The target was the transcription antitermination protein NusB from a Rhodospirillaceae bacterium.

Target sequence: MTNNRRQRQLARLAAVQALFQLEANGQTAASVIHEFKEFRLNQATREQEVTSVDRALFSQIVASVDREIRELDTKIEGVLVGGWTILRLDPTSRALLRAACFELKGSSVPARVIIKEYVDIAGGFGGKEETAFVNAALDTLARKIRQEEMSKRAEEGG

Starting binder sequence: DDDREIRAVRRLFRLQDRIMILAFLSRLAERRGDPEEARSYRSRLREALADFRRLLASIVAEGPGDDVWVLVTRALRLFASRFKQMEEIARR

Predicted complex (target, then binder):
Amino acid sequence: MTNNRRQRQLARLAAVQALFQLEANGQTAASVIHEFKEFRLNQATREQEVTSVDRALFSQIVASVDREIRELDTKIEGVLVGGWTILRLDPTSRALLRAACFELKGSSVPARVIIKEYVDIAGGFGGKEETAFVNAALDTLARKIRQEEMSKRAEEGG
Amino acid sequence: DDDREIRAVRRLFRLQDRIMILAFLSRLAERRGDPEEARSYRSRLREALADFRRLLASIVAEGPGDDVWVLVTRALRLFASRFKQMEEIARR
Repeated sequence: MTNNRRQRQLARLAAVQALFQLEANGQTAASVIHEFKEFRLNQATREQEVTSVDRALFSQIVASVDREIRELDTKIEGVLVGGWTILRLDPTSRALLRAACFELKGSSVPARVIIKEYVDIAGGFGGKEETAFVNAALDTLARKIRQEEMSKRAEEGG
Repeated sequence: DDDREIRAVRRLFRLQDRIMILAFLSRLAERRGDPEEARSYRSRLREALADFRRLLASIVAEGPGDDVWVLVTRALRLFASRFKQMEEIARR
């Protein structure tokens, strides 16, 4: 287990929290990023778990989701069952899906890794039903956004 | 006094962050099949939840000024929807 993986895991968790806070409080992205970098990111590892957060990844996710929010929400709504709008989701799940959707759209990280990391975050916040919902939504998003990557695997697995 | 109140609310946010991290790390330990590590994180989660309740009650009892109440309300809004779930995780 590498320090860099844990730093990225904590960055994603912090980004989900920041995106939830940004929406709940009506803060700007710049204000939330500043607050987290100055007061929120440093304390997580003080005692026996000295683990730094990947600050660049954190900032990238929060700023990019805020900048691209309409496009991301459209993609997410395209995978929701029964014509649900994104505003009907639990606010934490909404923040999580926005962050994951951004990474699926814009990152070179394999889709299966992105899905796993965000499903693990969902499992830390929610119960079995919420985690399963997130997993299904992200799998469908990945199939739409990463068509070539997902098609190749389906053909190989048969 | 205003400085003291602001520091208390910042501590409330830091406890909130610690709670979220401990729950997440407990989940990761469970997924790795390390129940001893998961139990350790849950024990610390229980302590952090108790600290959060105690600090929140102290802040409310002091009757903070309007600016501090805005910050307290933000902390509560962010955490309230997950608080019962975090307590459930901590008890496992």

All structures and outcomes described here were computed, and none was checked by experiment.

The first mutant combined F13→L and D17→S in the binder's first helix with S81→R in its third, and it scored far below the starting design. D17 had formed a salt bridge with target R40, which serine reduced to a hydrogen bond, while L13 exchanged the ring's packing against that arginine for a backbone hydrogen bond. R81 gained a salt bridge to target D90, but this probably could not offset the looser hold on R40. The starting design remained the current lead.

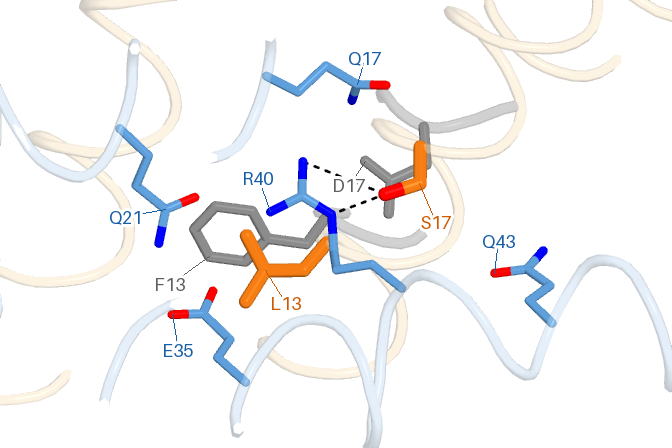
D17→S and F13→L near target E35, R40 and Q43, with old side chains in gray, new ones in orange and target residues in blue. Here and below, any dashes link polar atoms that lie close in one sampled model; the discussion ignores those that don't recur across predictions.

With F24→Y and L28→Y in the first helix and R74→A in the third, predicted affinity fell sharply. F24 had rested among target Q9, L10, L13, D120 and I121, while L28 met target D120 and R74 met target N25. The mutant could not be placed reliably. A hydroxyl may have been unwelcome in the partly hydrophobic site around F24, although the other replacements could also have been responsible.

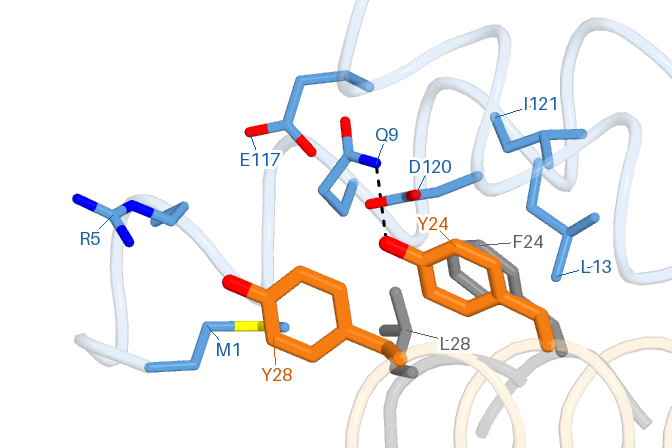
F24→Y and L28→Y with target Q9, L13, D120 and I121.

The first-helix pair L25→M and R27→Q was strongly disfavored by the calculation. Methionine only grazed target R6, against which leucine had packed. Q27 replaced the arginine's packing on target G123 with a hydrogen bond to its backbone and a contact with G124. These modest differences did not explain so large a drop.

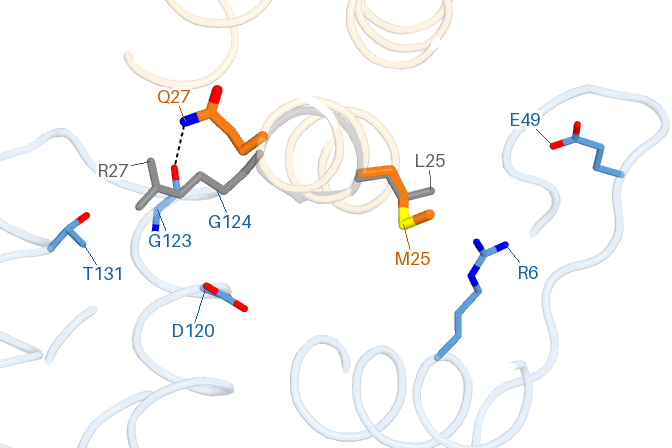
R27→Q and L25→M with target R6, G123 and G124.

R74→Q and M86→A, both in the third helix, left the design much less likely to bind, by the model. Glutamine preserved the contact with target N25, whereas alanine was too short to reach target F125 as methionine had. Lost hydrophobic packing was a plausible cause, though the removal of charge at binder position 74 may have contributed.

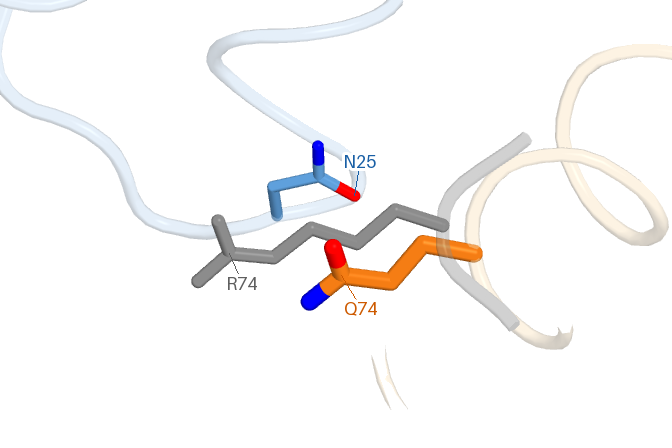
R74→Q beside target N25.

A mutant carrying R10→L, I21→E and R31→A along the first helix scored far below the current lead. R10 had packed against target F39, I21 had packed against target A44, and R31 had paired with target D120 despite the nearby positive charge of target K116. No dependable binding geometry emerged. Losing that salt bridge and placing a carboxylate at a nonpolar contact could each have been costly.

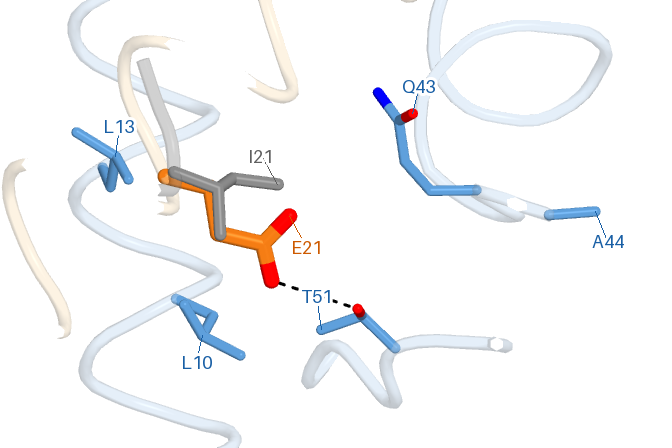
I21→E among target L10, L13, Q43 and A44.

Predicted affinity was essentially unchanged by D17→Q and R32→Y in the first helix together with Y41→E in the second. Q17 lost the salt bridge to target R40 but still packed there, also touching target L41 and hydrogen bonding to the target's own Q17. Y32 removed a positive charge near target R6 and hydrogen bonded to target D120, while E41 gave up only a marginal contact. The binder shifted, gaining some contacts and losing others in a trade that apparently balanced. The replacements were not kept.

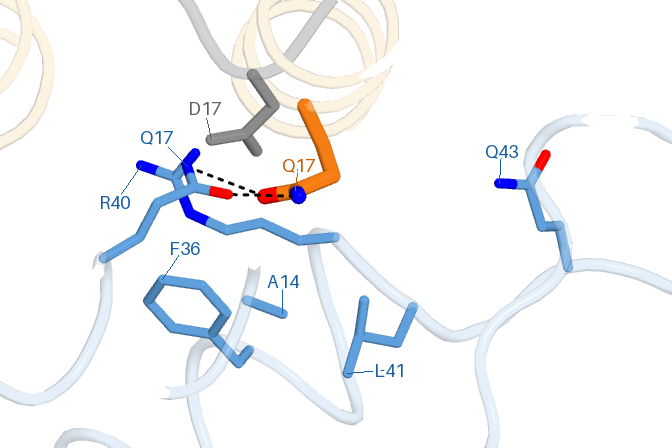
Binder D17→Q with target Q17, R40 and L41.

The calculation heavily disfavored R77→I with L78→V in the third helix. I77 still touched target A24 but could not reproduce the arginine's hydrogen bond to its backbone, and V78 met target F20 and Q21 as leucine had. The missing bond, the smaller side chain at 78 and the lower helix propensity of β-branched residues were all possible reasons.

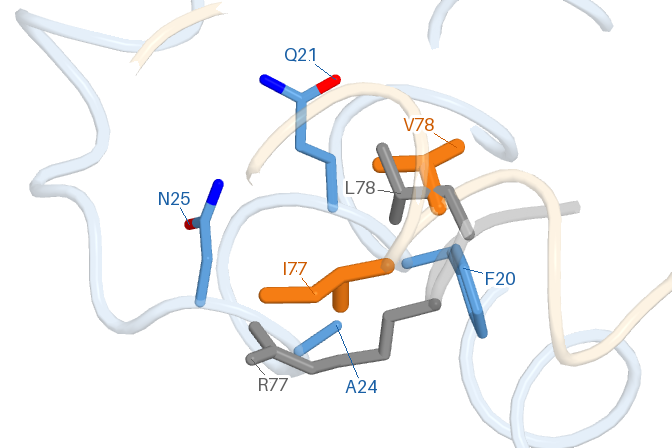
L78→V and R77→I facing target F20, Q21, A24 and N25.

Combining L25→I in the first helix with L78→E and R82→Y in the third made binding far less likely, by the model. The mutant's placement was too uncertain to assign contacts. L25 had touched target R6, L78 had lain against target F20 and Q21, and R82 had formed salt bridges to target D90 and E130 while engaging T92 and F125. A charged glutamate beside the ring of target F20 was one likely liability.

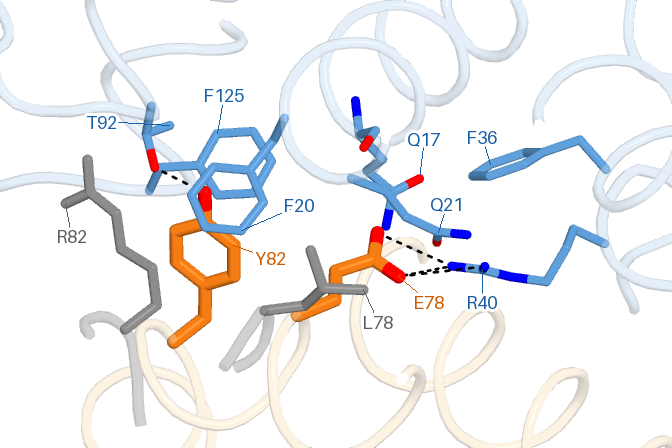
R82→Y and L78→E with target F20, Q21, T92 and F125.

Combining R27→Y in the first helix with L78→F and R82→H in the third raised predicted affinity. Y27 extended the contact with target G123 to D120 and G124, where glycines leave room for a flat ring. F78 retained target F20 and exchanged Q21 for Q17 and T92. H82 gave up the arginine's salt bridges but still hydrogen bonded to target T92 and packed against T92 and F125. The binder also shifted, bringing I21 onto target L10 and F24 onto target F125. Broader aromatic packing probably helped, and all three replacements entered the current lead.

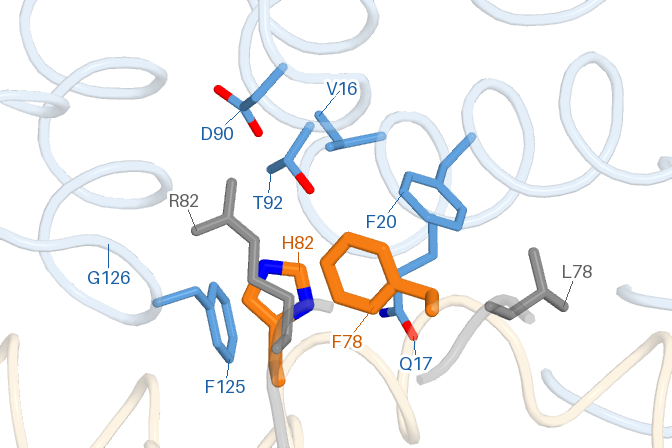
R82→H and L78→F with target Q17, F20, T92 and F125.

D17→P and Y27→K in the first helix, joined by R77→H in the third, scored far below the new lead. The replaced residues had supplied the salt bridge to target R40, the ring over target G123 and G124, and hydrogen bonds to target A24 and N25. The model found no reliable arrangement for this complex. Proline, which lacks a backbone amide hydrogen, may also have distorted the first helix.

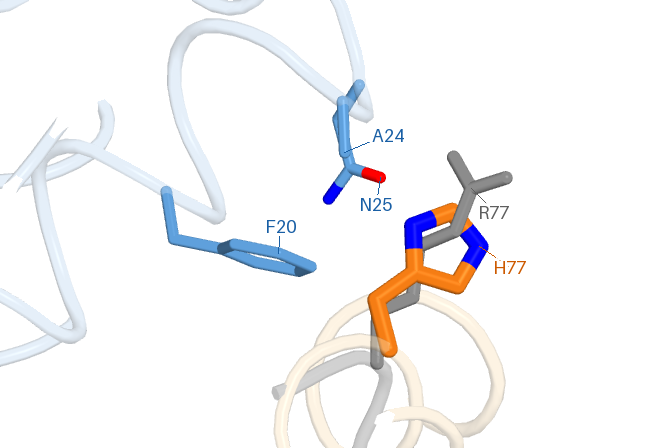
R77→H near target F20, A24 and N25.

The mutant with V9→I in the first helix and S81→Y in the third was favored by the calculation. Serine had scarcely reached target F20, whereas tyrosine packed against target F20, D90 and P91 and hydrogen bonded to D90. A ring tipped with a hydroxyl suits such a mixed nonpolar and acidic patch. Binder position 9 made no consistent contact in either form, so Y81 was the likelier contributor, although it was not tested alone. Both were carried forward.

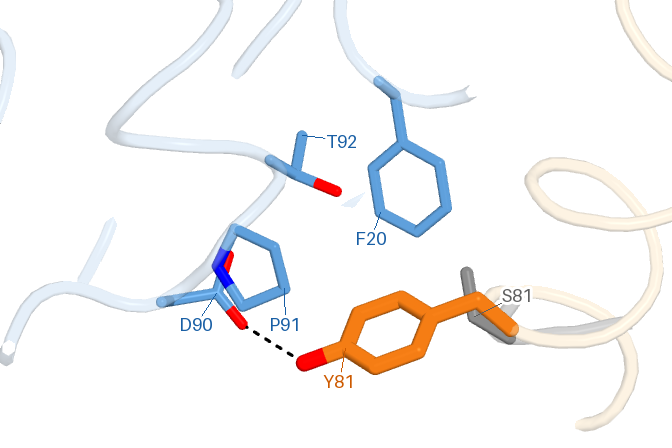
S81→Y with target F20, D90, P91 and T92.

Predicted affinity fell when R44→F in the second helix accompanied Y81→Q. F44 packed against target R46 and E47, where arginine had only brushed E47. Q81, however, lost the hydrogen bond to target D90 and merely skimmed target F20 and T92. The new second-helix contacts seemingly did not compensate for the missing tyrosine, and the lead was retained.

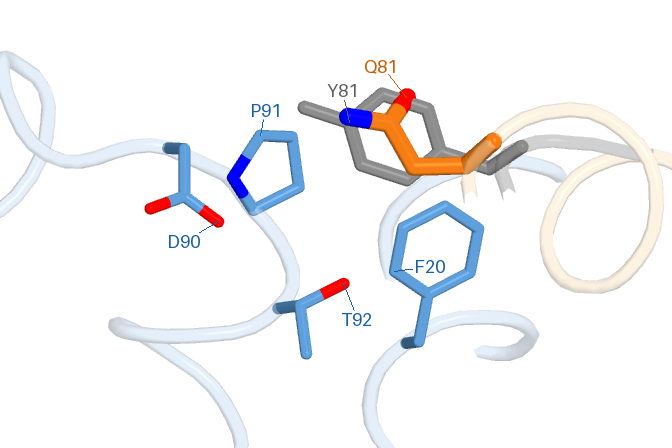
Y81→Q with target F20, D90, P91 and T92.

R32→K in the first helix and I89→V in the third scored about level with the current lead. R32 had sat near the like charge of target R6, and I89 had made only glancing contact with target G124. Neither new residue engaged the target consistently, suggesting that both positions were peripheral. Neither replacement was adopted.

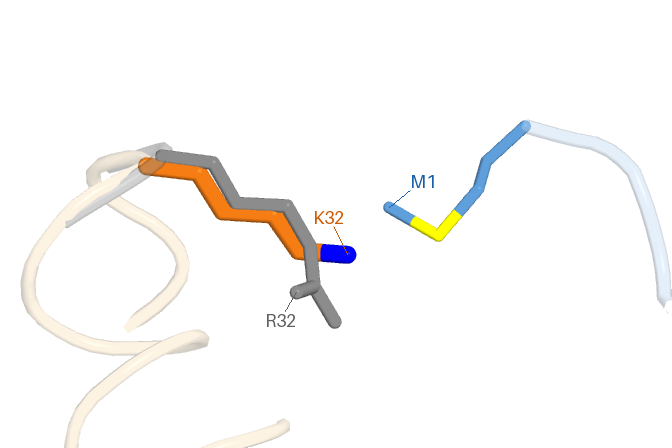
R32→K with target M1.

After the third-helix replacements R74→Y and Q85→A, the design was much less likely to bind, by the model. Y74 still packed against target N25 and Q27, but hydrogen bonded to Q27 in place of N25. A85 lost most of the glutamine's contact with target F125. Elsewhere, the salt bridge from R10 to target E38 and the backbone hydrogen bond from A75 to target R40 disappeared, so the cost may have been spread across the interface.

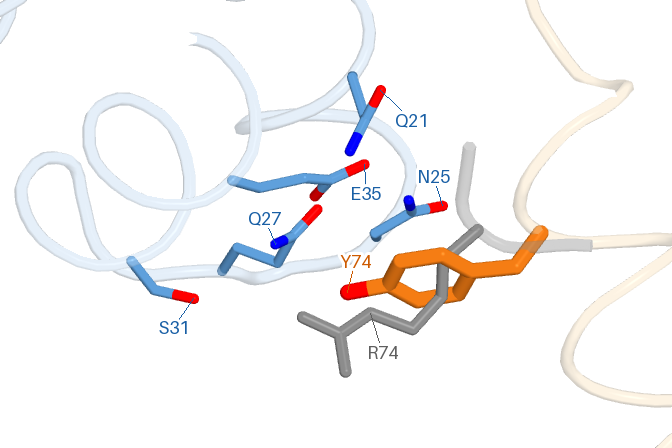
R74→Y near target N25, Q27 and E35.

The calculation disfavored Y27→N with Y81→A. N27 hydrogen bonded to the backbone of target G123 and touched G124 but no longer covered D120. A81 kept only a faint contact with target F20, and binder R77 lost its packing against target F20 and A24. The result was consistent with a benefit from the tyrosine rings, without separating their contributions.

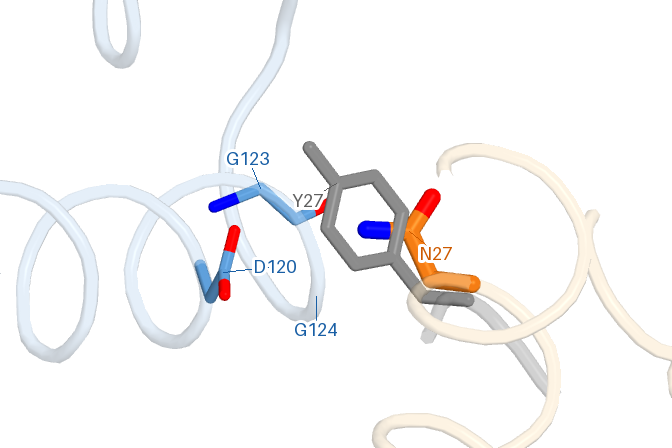
Y27→N beside target D120, G123 and G124.

Y81→H and H82→F, neighbors in the third helix, lowered predicted affinity steeply. H81 hardly reached target D90 and lost the packing against F20 and P91. F82 still lay against target T92 and F125 but could not make the histidine's hydrogen bonds to T92 and the F125 backbone. An aromatic ring alone thus appeared insufficient here, with reach and polar groups probably mattering too.

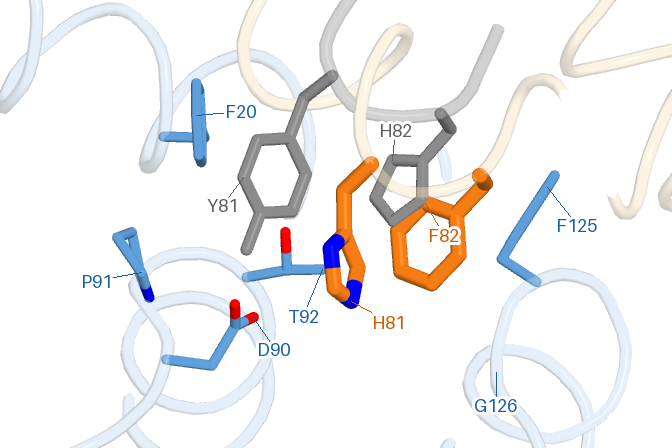
Y81→H and H82→F with target F20, D90, T92 and F125.

R18→N in the first helix with A75→G in the third scored above the current lead. N18 surrendered a salt bridge to target E47 and only lightly touched Q43 and A44, while G75 preserved the backbone hydrogen bond to target R40. The gains lay elsewhere: binder L71 packed against target E35 and F39, and binder R10 hydrogen bonded to the backbone of target E38. Removing the alanine methyl may have allowed a closer approach, though the replacements were not separated. Both were kept.

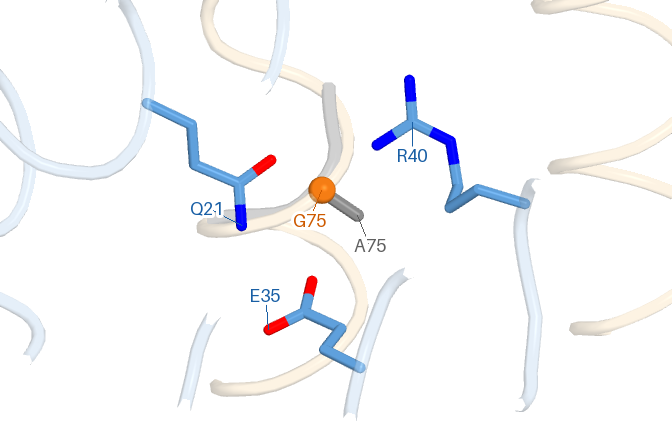
A75→G near target Q21, E35 and R40.

The best design overall carried V9→I, R18→N, R27→Y, A75→G, L78→F, S81→Y and R82→H. It scored far above the starting design, and its interface was predicted with confidence.

Final binder sequence: DDDREIRAIRRLFRLQDNIMILAFLSYLAERRGDPEEARSYRSRLREALADFRRLLASIVAEGPGDDVWVLVTRGLRFFAYHFKQMEEIARR

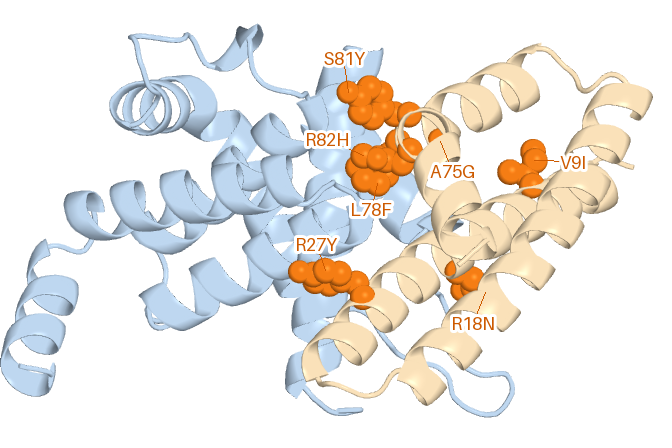
The whole final complex, with the target in pale blue, the binder in pale orange and side chains that differ from the start as orange spheres.

Taken together, the predictions favored a binder that engaged NusB mainly through its first and third helices. In the first, hydrophobic M20, I21 and F24 covered the surface formed by target L10, L13, I121 and F125, and a flat tyrosine at 27 lay over target G123 and G124. F13 packed against target F39 and R40, while binder R10, D17 and R31 supplied complementary charges to target E38, R40 and D120, respectively. Glutamine at 17 was tolerated in one combination.

In the third helix, the predictions favored a large hydrophobic ring at 78 against target F20, a tyrosine at 81 reaching target D90 and P91, and a side chain at 82, such as histidine, able both to pack and to hydrogen bond at target T92 and F125. Arginines at 74 and 77 engaged target N25, glycine fitted at 75, and Q85 and M86 added cover on target F125.

Because replacements always came in groups, the features to avoid remained inferences. Disfavored mutants included those with acids at binder positions 21 or 78, serine or proline at 17, tyrosine at 24, β-branched residues at 77 and 78, phenylalanine at 82, or alanine at 85 or 86, as well as every mutant that replaced R74 or gave up the tyrosine at 27 or 81.